Interviewer: Let's begin with the surface that the binder covers. The target is an OmpA-like domain-containing protein from Hyphomicrobiales, and the binder is an 86-residue minibinder. Here are the two sequences.
Target: MREAIQATDIFFYSGKAVPGSEQMPVLDRLADQIKEFAKNARKSGVTARFMLTGHADAMGRETANVSISAARAETVRALLNKRGVAPELLLVRGAGTFEPVVPENSRTGSSTNRRVSITVTLE
Starting binder: DIEIEINFLGEKKNEKRDIIYFLLEQRYKGKLGYLYLAEVTKKGKITIYWPAGSLPKDPEKRKVYEEAKKEMIEKIKKNPEYKKYL

In silico complex, binder last:
């Protein structure tokens, strides 16, 4: 379950912070997986949290890339809340065009899709 | 007194605008906090951008953020990519 959640990406069109309608079935499935995982974790005495990290492609100023990436994460949080995911389970961050941790060379370029990714943490 | 940890997550150069960006992570009492974008110009000016759009109104939270910004600036000045850029 954890691996399936962390493998899920929500994709966006250029310049958009709201995913296309084709992403809604993915959000439905993700919401169900999050709710089930959180319920099972609670029964095992741990609290699960889900960090939503927004990403952008390398277009324009990096300040704008960070803004749209954060907005994407906020939108996904709202869409998951509408699908019954409790607000306290979701944390949001915008990573702009920065890949996880440290970029190796110059930029993330076209290989980085406009997306929101999910990290599961246990407390 | 304030337990803040600042980590670099990466850097990116914008050659067209002669700017280098740093992405920084703030942890407070071991827990993940905000991500900050730092912009450095060729003149050495460092600007730290607030990622959530609004600064906190609570004076105690504001103090934590001001201390974090001071530490970020000092760490950026010691970063090899900053020194090479200038």
């Amino acid at each position: 379950m954890r691996e399936a959640i962390q493998a899920t990406d929500i994709f966006f069109y250029s310049g958009k912070a709201v995913p296309g309608s084709e992403q809604m079935p993915v959000l439905d499935r993700l919401a169900d997986q999050i709710k089930e995982f959180a319920k099972n974790a609670r029964k095992s005495g741990v609290t699960a949290r889900f960090m939503l990290t927004g990403h952008a492609d390398a277009m324009g100023r990096e300040t704008a890339n960070v803004s749209i990436s954060a907005a994407r994460a906020e939108t996904v949080r709202a869409l998951l809340n509408k699908r019954g995911v409790a607000p306290e389970l979701l944390l949001v961050r915008g990573a702009g065009t920065f890949e996880p941790v440290v970029p190796e060379n110059s930029r993330t370029g076209s290989s980085t899709n406009r997306r929101v990714s999910i990290t599961v943490t246990l407390e | 007194d304030i337990e803040i940890e600042i980590n670099f997550l990466g850097e990116k150069k914008n050659e067209k605008r002669d700017i280098i960006y740093f992405l920084l992570e703030q942890r407070y009492k071991g827990k993940l906090g905000y991500l900050y974008l730092a912009e450095v110009t060729k003149k050495g000016k460092i600007t730290i951008y607030w990622p959530a759009g609004s600064l906190p109104k609570d004076p105690e939270k504001r103090k934590v953020y001001e201390e974090a910004k001071k530490e970020m600036i000092e760490k950026i000045k010691k970063n090899p990519e900053y020194k090479k850029y200038l």
What does that surface look like?

Designer: It is a mixed surface. Nonpolar target residues such as Val66, Ala95 and Phe98 lie among charged ones: Arg61 and Arg93 are positive, Glu62, Glu99 and Glu104 negative. The starting binder meets it mostly through its strands. Leu37 covers Glu62, Thr63, Val66 and Phe98, Leu35 sits against Arg93 and Ala95, and Glu25 forms a salt bridge with Arg93. All the structures and binding results we discuss come from computation; none has been measured in a laboratory.

Interviewer: The first design carries four replacements: Lys12→Trp + Arg17→Gln + Tyr21→Trp + Glu25→Trp. How does it fare?

Designer: It is a poorer predicted binder, so the start remains the incumbent. In the incumbent, strand residue Lys12 touches the target's Thr97 and Phe98, loop residue Arg17 lies on Arg61 despite their like charges, and Tyr21 covers Glu62. The model finds no reliable pose for the variant, so its new contacts can't be read. One likely cost is the Glu25 salt bridge to the target's Arg93, which tryptophan cannot form, but the four changes aren't separated.

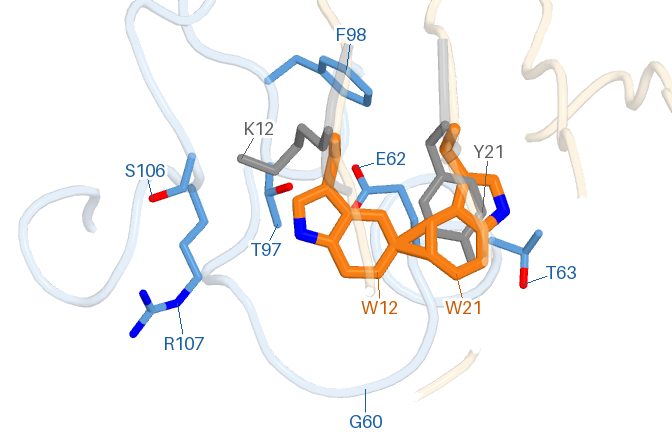
Lys12→Trp and Tyr21→Trp laid onto the earlier pose, with the old side chains gray, the new ones orange and target residues including Glu62, Thr97 and Phe98 blue. Throughout, dashed lines are the polar contacts of just the one model drawn; some don't hold up in repeat predictions, and the text doesn't count them.

Interviewer: Next is a single replacement on strand 1, Asn14→Ser. What changes?

Designer: Almost nothing: the modelled interaction is about as strong as before, and the incumbent stays. Asn14 only grazes the target's Gly60, and Ser14 has no lasting contact. Lys12 also loses its contact with the target's Thr97. Presumably a small polar side chain at this edge had little to lose.

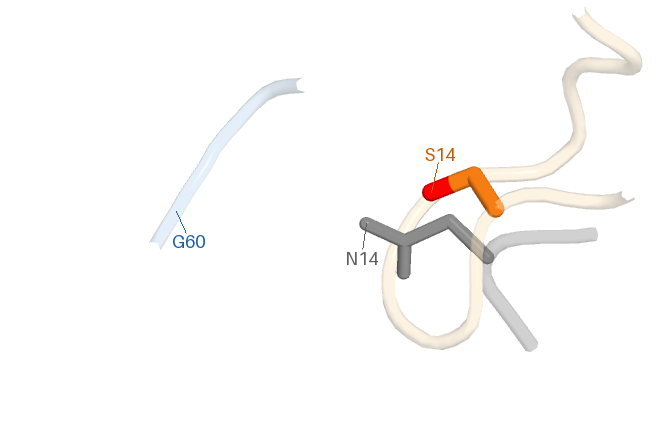
Asn14→Ser near the target's Gly60.

Interviewer: And Glu11→Lys + Tyr21→Arg + Leu32→Lys + Trp50→Phe?

Designer: This design is computed to be unfavorable and is dropped. Before the change, Glu11 brushes the target's Phe98, Tyr21 covers Glu62, Leu32 rests on Met51, and Trp50, in a loop, has no steady partner. Afterwards the pose is too uncertain to interpret. Lys32 probably hurts by setting a charge against nonpolar Met51, though the other replacements may share the blame.

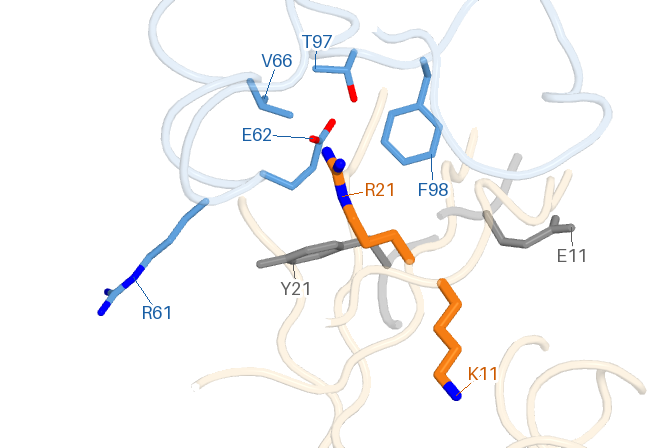
Tyr21→Arg and Glu11→Lys laid onto the earlier pose, near the target's Glu62, Thr97 and Phe98.

Interviewer: Now two acids together, Leu9→Asp + Leu35→Asp. What do they do?

Designer: They weaken the modelled interaction, and the incumbent holds. Leu9, on strand 1, has no steady contact to lose. Leu35, on strand 3, does: it lies against the target's Arg93 and Ala95. Asp35 could in principle attract the arginine, but it gives up nonpolar contact with the alanine, which may matter more. With no trustworthy pose, that stays an inference.

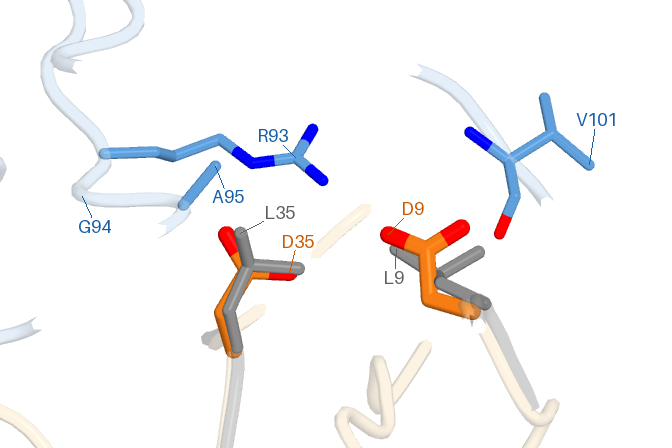
Leu35→Asp and Leu9→Asp laid onto the earlier pose, near the target's Arg93 and Ala95.

Interviewer: Position 9 again, this time alone: Leu9→Arg. What happens?

Designer: The modelled interaction gets stronger, and this design becomes the incumbent. Arg9 forms a salt bridge with the target's Glu99, where leucine had no steady partner. It also sits near the target's Arg93, a like charge, but the attraction to Glu99 seems to outweigh that. Elsewhere, Leu23 gains contact with the target's Ala95.

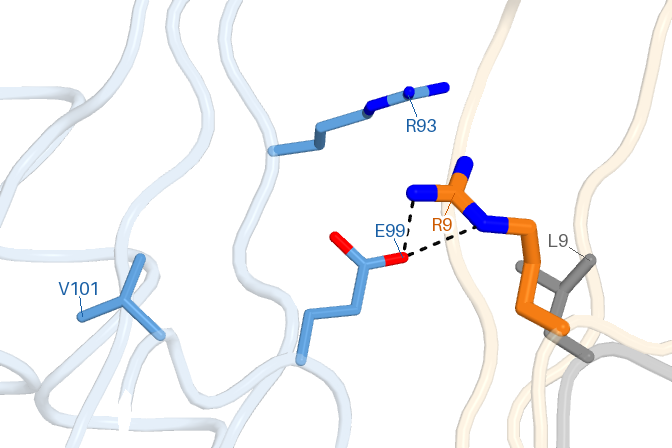
Leu9→Arg near the target's Arg93 and Glu99.

Interviewer: From that incumbent, consider Arg9→Glu + Glu11→Arg + Tyr21→His + Leu35→Met.

Designer: That is a much poorer predicted binder, and it isn't kept. The incumbent's Arg9 pairs with the target's Glu99, Tyr21 now reaches Phe98 as well as Glu62, and Leu35 covers Arg93 and Ala95. No dependable pose survives. Glu9 would face Glu99 with the same charge, a plausible part of the loss, but the share of each replacement is unknown.

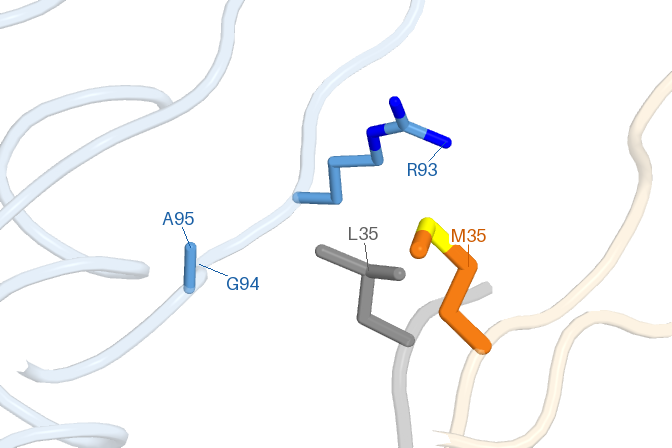
Leu35→Met laid onto the earlier pose, near the target's Arg93 and Ala95.

Interviewer: How about Gly10→Ser + Lys12→Arg + Tyr49→Lys?

Designer: The modelled interaction gets far weaker, so the incumbent stands. Lys12 has a rich set of partners there: a hydrogen bond to the target's Thr97, contact with Phe98 and a salt bridge with Glu104. Gly10 only skims Phe98, while Tyr49, on strand 4, sits on Thr63. Arg12 keeps the positive charge, so charge alone doesn't explain the drop. Lys49 may contribute by replacing an aromatic ring with a flexible charged chain.

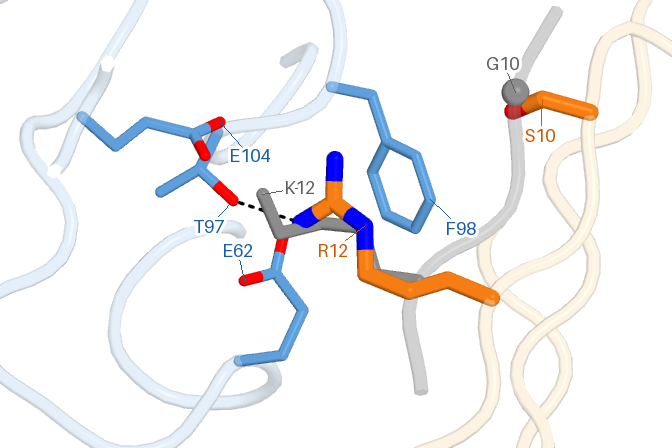
Lys12→Arg and Gly10→Ser near the target's Thr97, Phe98 and Glu104.

Interviewer: Next come Ile19→Phe + Leu32→Pro + Gly53→Lys. Where does that land?

Designer: Level with the incumbent, which is retained. Phe19, on strand 2, now rests on the target's Arg61, where isoleucine had no steady contact. Pro32 keeps Thr121 but loses Met51, and Lys53, in a loop, finds no partner. Arg17 is also no longer noted as crowding the target's Arg61. The gains and losses may simply offset each other.

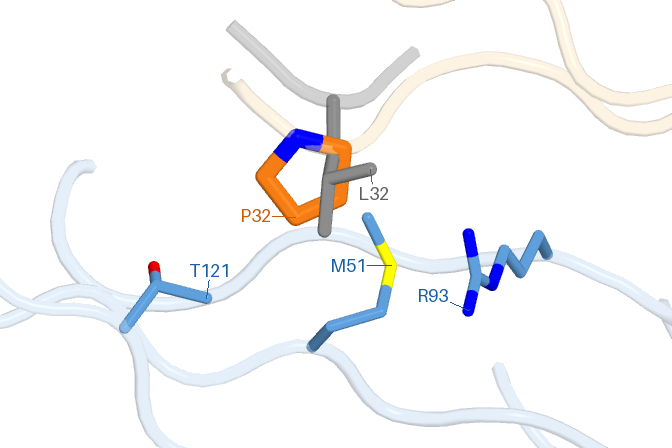
Leu32→Pro near the target's Met51, Arg93 and Thr121.

Interviewer: And Glu11→Gln + Tyr34→His + Ala52→Leu?

Designer: No clear difference in predicted binding, so nothing is carried forward. Gln11 grazes the target's Phe98 just as glutamate did. His34 lightly meets Val92, and Leu52 reaches Ala70, Glu74 and Val92, where alanine had no steady contact. These new touches are slight, which fits the flat result.

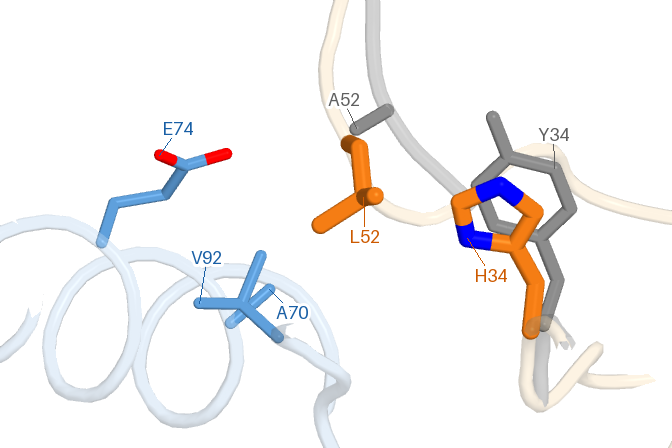
Ala52→Leu and Tyr34→His near the target's Ala70, Glu74 and Val92.

Interviewer: What of Arg9→Tyr + Gly33→Asp + Leu37→Tyr?

Designer: It is computed to be strongly unfavorable, and it is dropped. Arg9 has its salt bridge with the target's Glu99, Gly33 lightly touches Met51 and Arg93, and Leu37 covers Glu62, Thr63, Val66 and Phe98. The variant has no pose to rely on. Tyr9 cannot supply the lost positive charge, and Tyr37 is bulkier than leucine; either could contribute.

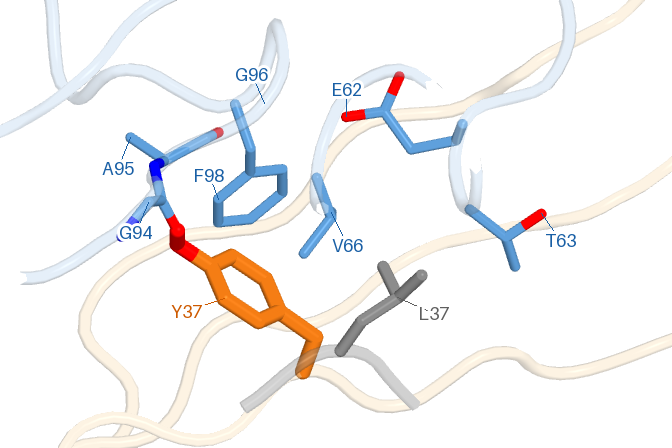
Leu37→Tyr near the target's Glu62, Thr63, Val66 and Phe98.

Interviewer: Then two acidic replacements, Arg9→Glu + Glu25→Asp.

Designer: A poorer predicted binder, this time with a readable pose. Glu9 lies close to the target's Glu99, so an attraction has become a like-charge clash. Asp25 still forms the salt bridge with the target's Arg93. That points to position 9 as the likelier problem, without proving it. The incumbent keeps Arg9 and Glu25.

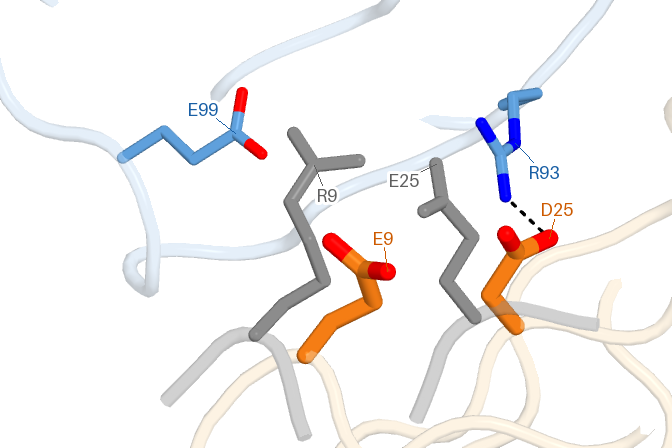
Arg9→Glu and Glu25→Asp near the target's Arg93 and Glu99.

Interviewer: Now Glu11→Gln + Gln26→Glu + Ala52→Leu. What is the result?

Designer: A better predicted binder, and the new incumbent. The contacts hardly say why: Gln11 still grazes the target's Phe98, Glu26 has no steady partner, and Leu52 lightly touches Ala70 and Val92. The earlier design with Gln11 and Leu52 plus His34 was level, so those two replacements don't account for the gain by themselves.

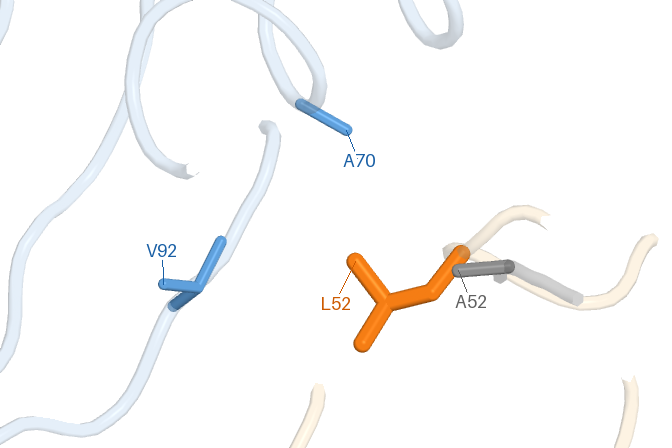
Ala52→Leu near the target's Ala70 and Val92.

Interviewer: On top of that, Leu32→Pro + Tyr49→Phe + Gly53→Lys + Ile76→Val?

Designer: The modelled interaction strengthens again, and all four are carried forward. Pro32 settles on the target's Met51, where leucine made only light contacts. Phe49 keeps the contact with Thr63. The backbone of Lys53 hydrogen-bonds to Glu74, and the residue also lies against it. Pro51 gains Val66, and Leu52 sits more firmly on Ala70. Val76, on helix 1, touches nothing. The added loop contacts probably help, but no single replacement can be credited.

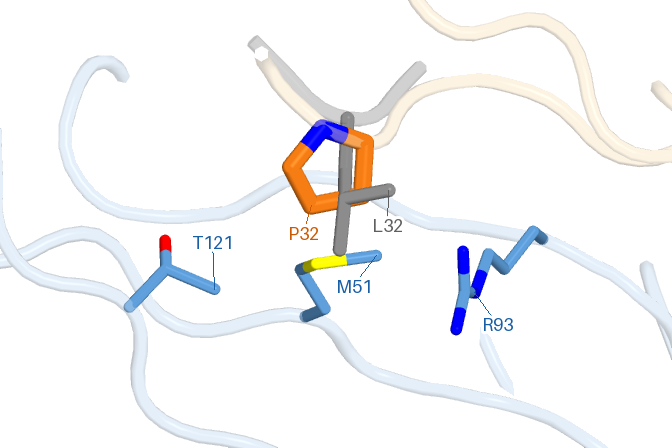
Leu32→Pro near the target's Met51, Arg93 and Thr121.

Interviewer: And Tyr21→Phe + Leu35→His + Phe49→Trp?

Designer: Predicted binding falls sharply, and the incumbent is unchanged. It has Tyr21 on the target's Glu62, Leu35 on Arg93 and Ala95, and Phe49 on Thr63. The variant gives no confident picture of its contacts. His35 is more polar than leucine beside Ala95, a possible cause, but three contact positions change together.

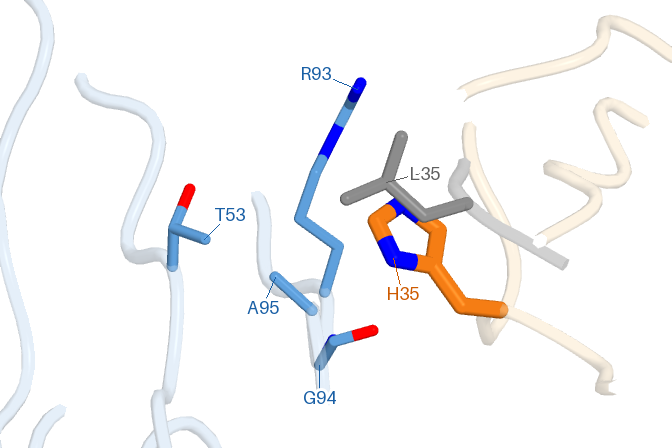
Leu35→His near the target's Thr53, Arg93 and Ala95.

Interviewer: Next, Asn14→Asp + Glu71→Leu. Do these residues meet the target?

Designer: Neither does, before or after, yet the design is computed to be favorable and becomes the incumbent. Lys12 even loses its contact with the target's Thr97, and Lys53 loses side contact with Glu74. The contacts leave this gain unexplained.

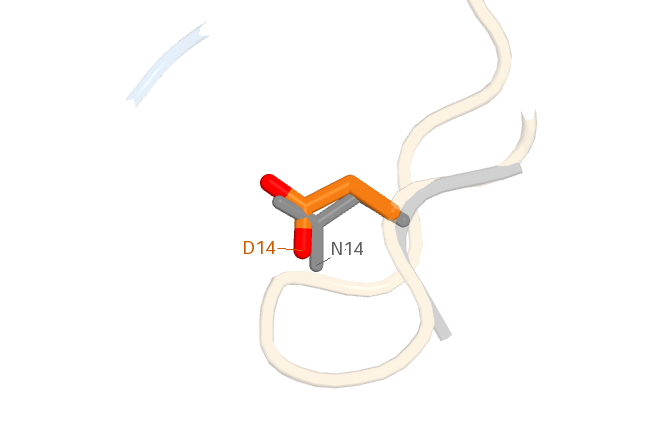
Asn14→Asp, with no target residue close enough to be drawn.

Interviewer: How do Arg17→Lys + Trp50→Phe + Pro51→Gly + Lys53→Gly compare?

Designer: They make a poorer predicted binder, so the incumbent keeps its loop. Lys17 touches the target's Arg61 only lightly. Gly51 exchanges proline's firm contact with Val66 for faint ones with Val66, Ser67 and Ala70, and Gly53 loses the backbone hydrogen bond to Glu74. Phe50, like Trp50, has no steady partner. A new salt bridge from Glu39 to the target's Arg61 doesn't rescue the design. Glycine's lack of a side chain probably costs contact at 51.

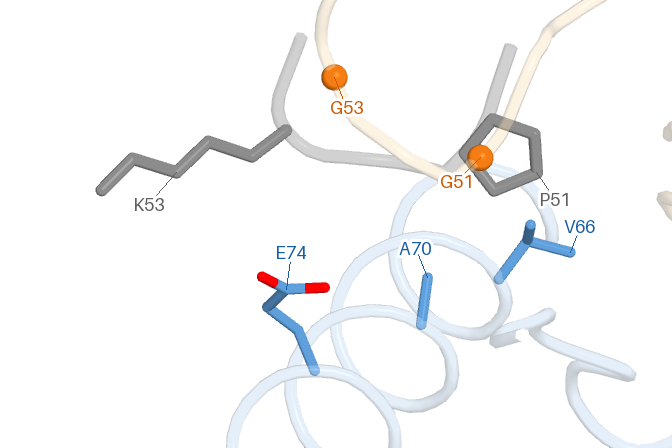
Pro51→Gly and Lys53→Gly near the target's Val66, Ala70 and Glu74.

Interviewer: Then Tyr34→His by itself?

Designer: Essentially a tie, and Tyr34 stays. Both side chains only skim the target's Val92 from strand 3. Lys12 regains Thr97, without a visible benefit. A ring with such light contact seems easy to exchange.

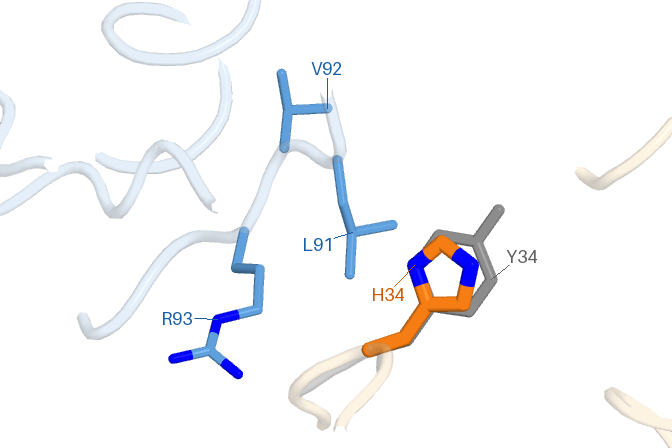
Tyr34→His near the target's Leu91, Val92 and Arg93.

Interviewer: And Ile19→Phe + Lys63→Arg + Tyr85→Phe?

Designer: The modelled interaction gets stronger, and this design takes over as the incumbent. Phe19 sits squarely on the target's Arg61, which isoleucine only brushed. Glu39 gains a salt bridge with that arginine, while Arg17 shifts to Gly60 and the like-charge crowding is no longer seen. Arg63 and Phe85, on the helices, have no steady contact. The larger aromatic surface at 19 may help, but the three changes arrive together.

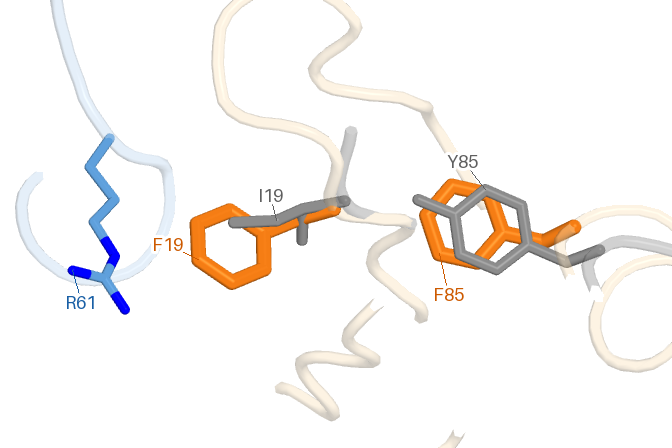
Ile19→Phe and Tyr85→Phe, with the target's Arg61.

Interviewer: Which design stands at the end?

Designer: That last one, and it is predicted to bind far better than the start.
Final binder: DIEIEINFRGQKKDEKRDFIYFLLEERYKGKPGYLYLAEVTKKGKITIFWPLKSLPKDPEKRRVYEEAKKLMIEKVKKNPEYKKFL

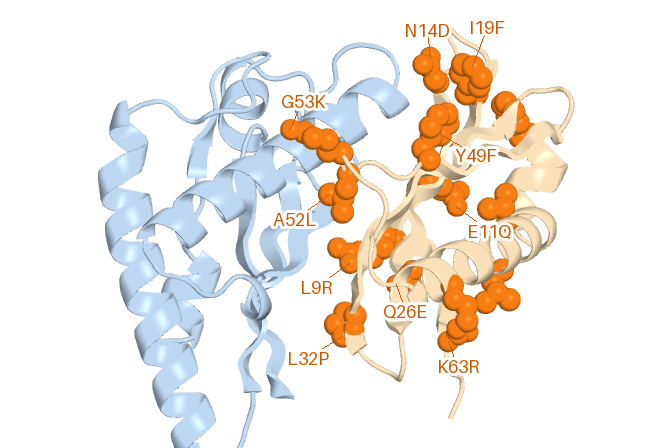
The whole final complex, target pale blue and binder pale orange, with the side chains that differ from the start as orange spheres.

Interviewer: So what does this target want from a binder?

Designer: The predictions favor matching its charges and covering its nonpolar patches. Position 9 wants a positive charge for the target's Glu99; arginine helped there alone, and designs with acids or tyrosine there did worse. Glutamate at 25 and 39 suits Arg93 and Arg61, and Lys12 serves Thr97, Phe98 and Glu104. Leucines at 35 and 37 cover the nonpolar stretch around Ala95, Val66 and Phe98, and every design that replaced either one lost ground, always in company with other changes.

Tyrosine at 21 and an aromatic at 49 look worth keeping, with phenylalanine accepted at 49. Phe19 covers Arg61, though it was neutral in one combination and part of a gain in another. In the loop, Pro51, Leu52 and Lys53 extend contact toward Val66, Ala70 and Glu74. Pro32 is tolerated near Met51, while lysine there appeared only in a losing design.

What to avoid is an acid facing Glu99, and probably polar or charged replacements at 35. Position 34 is more forgiving. Some gains came with residues that never touch the target, so contacts alone don't tell the whole story.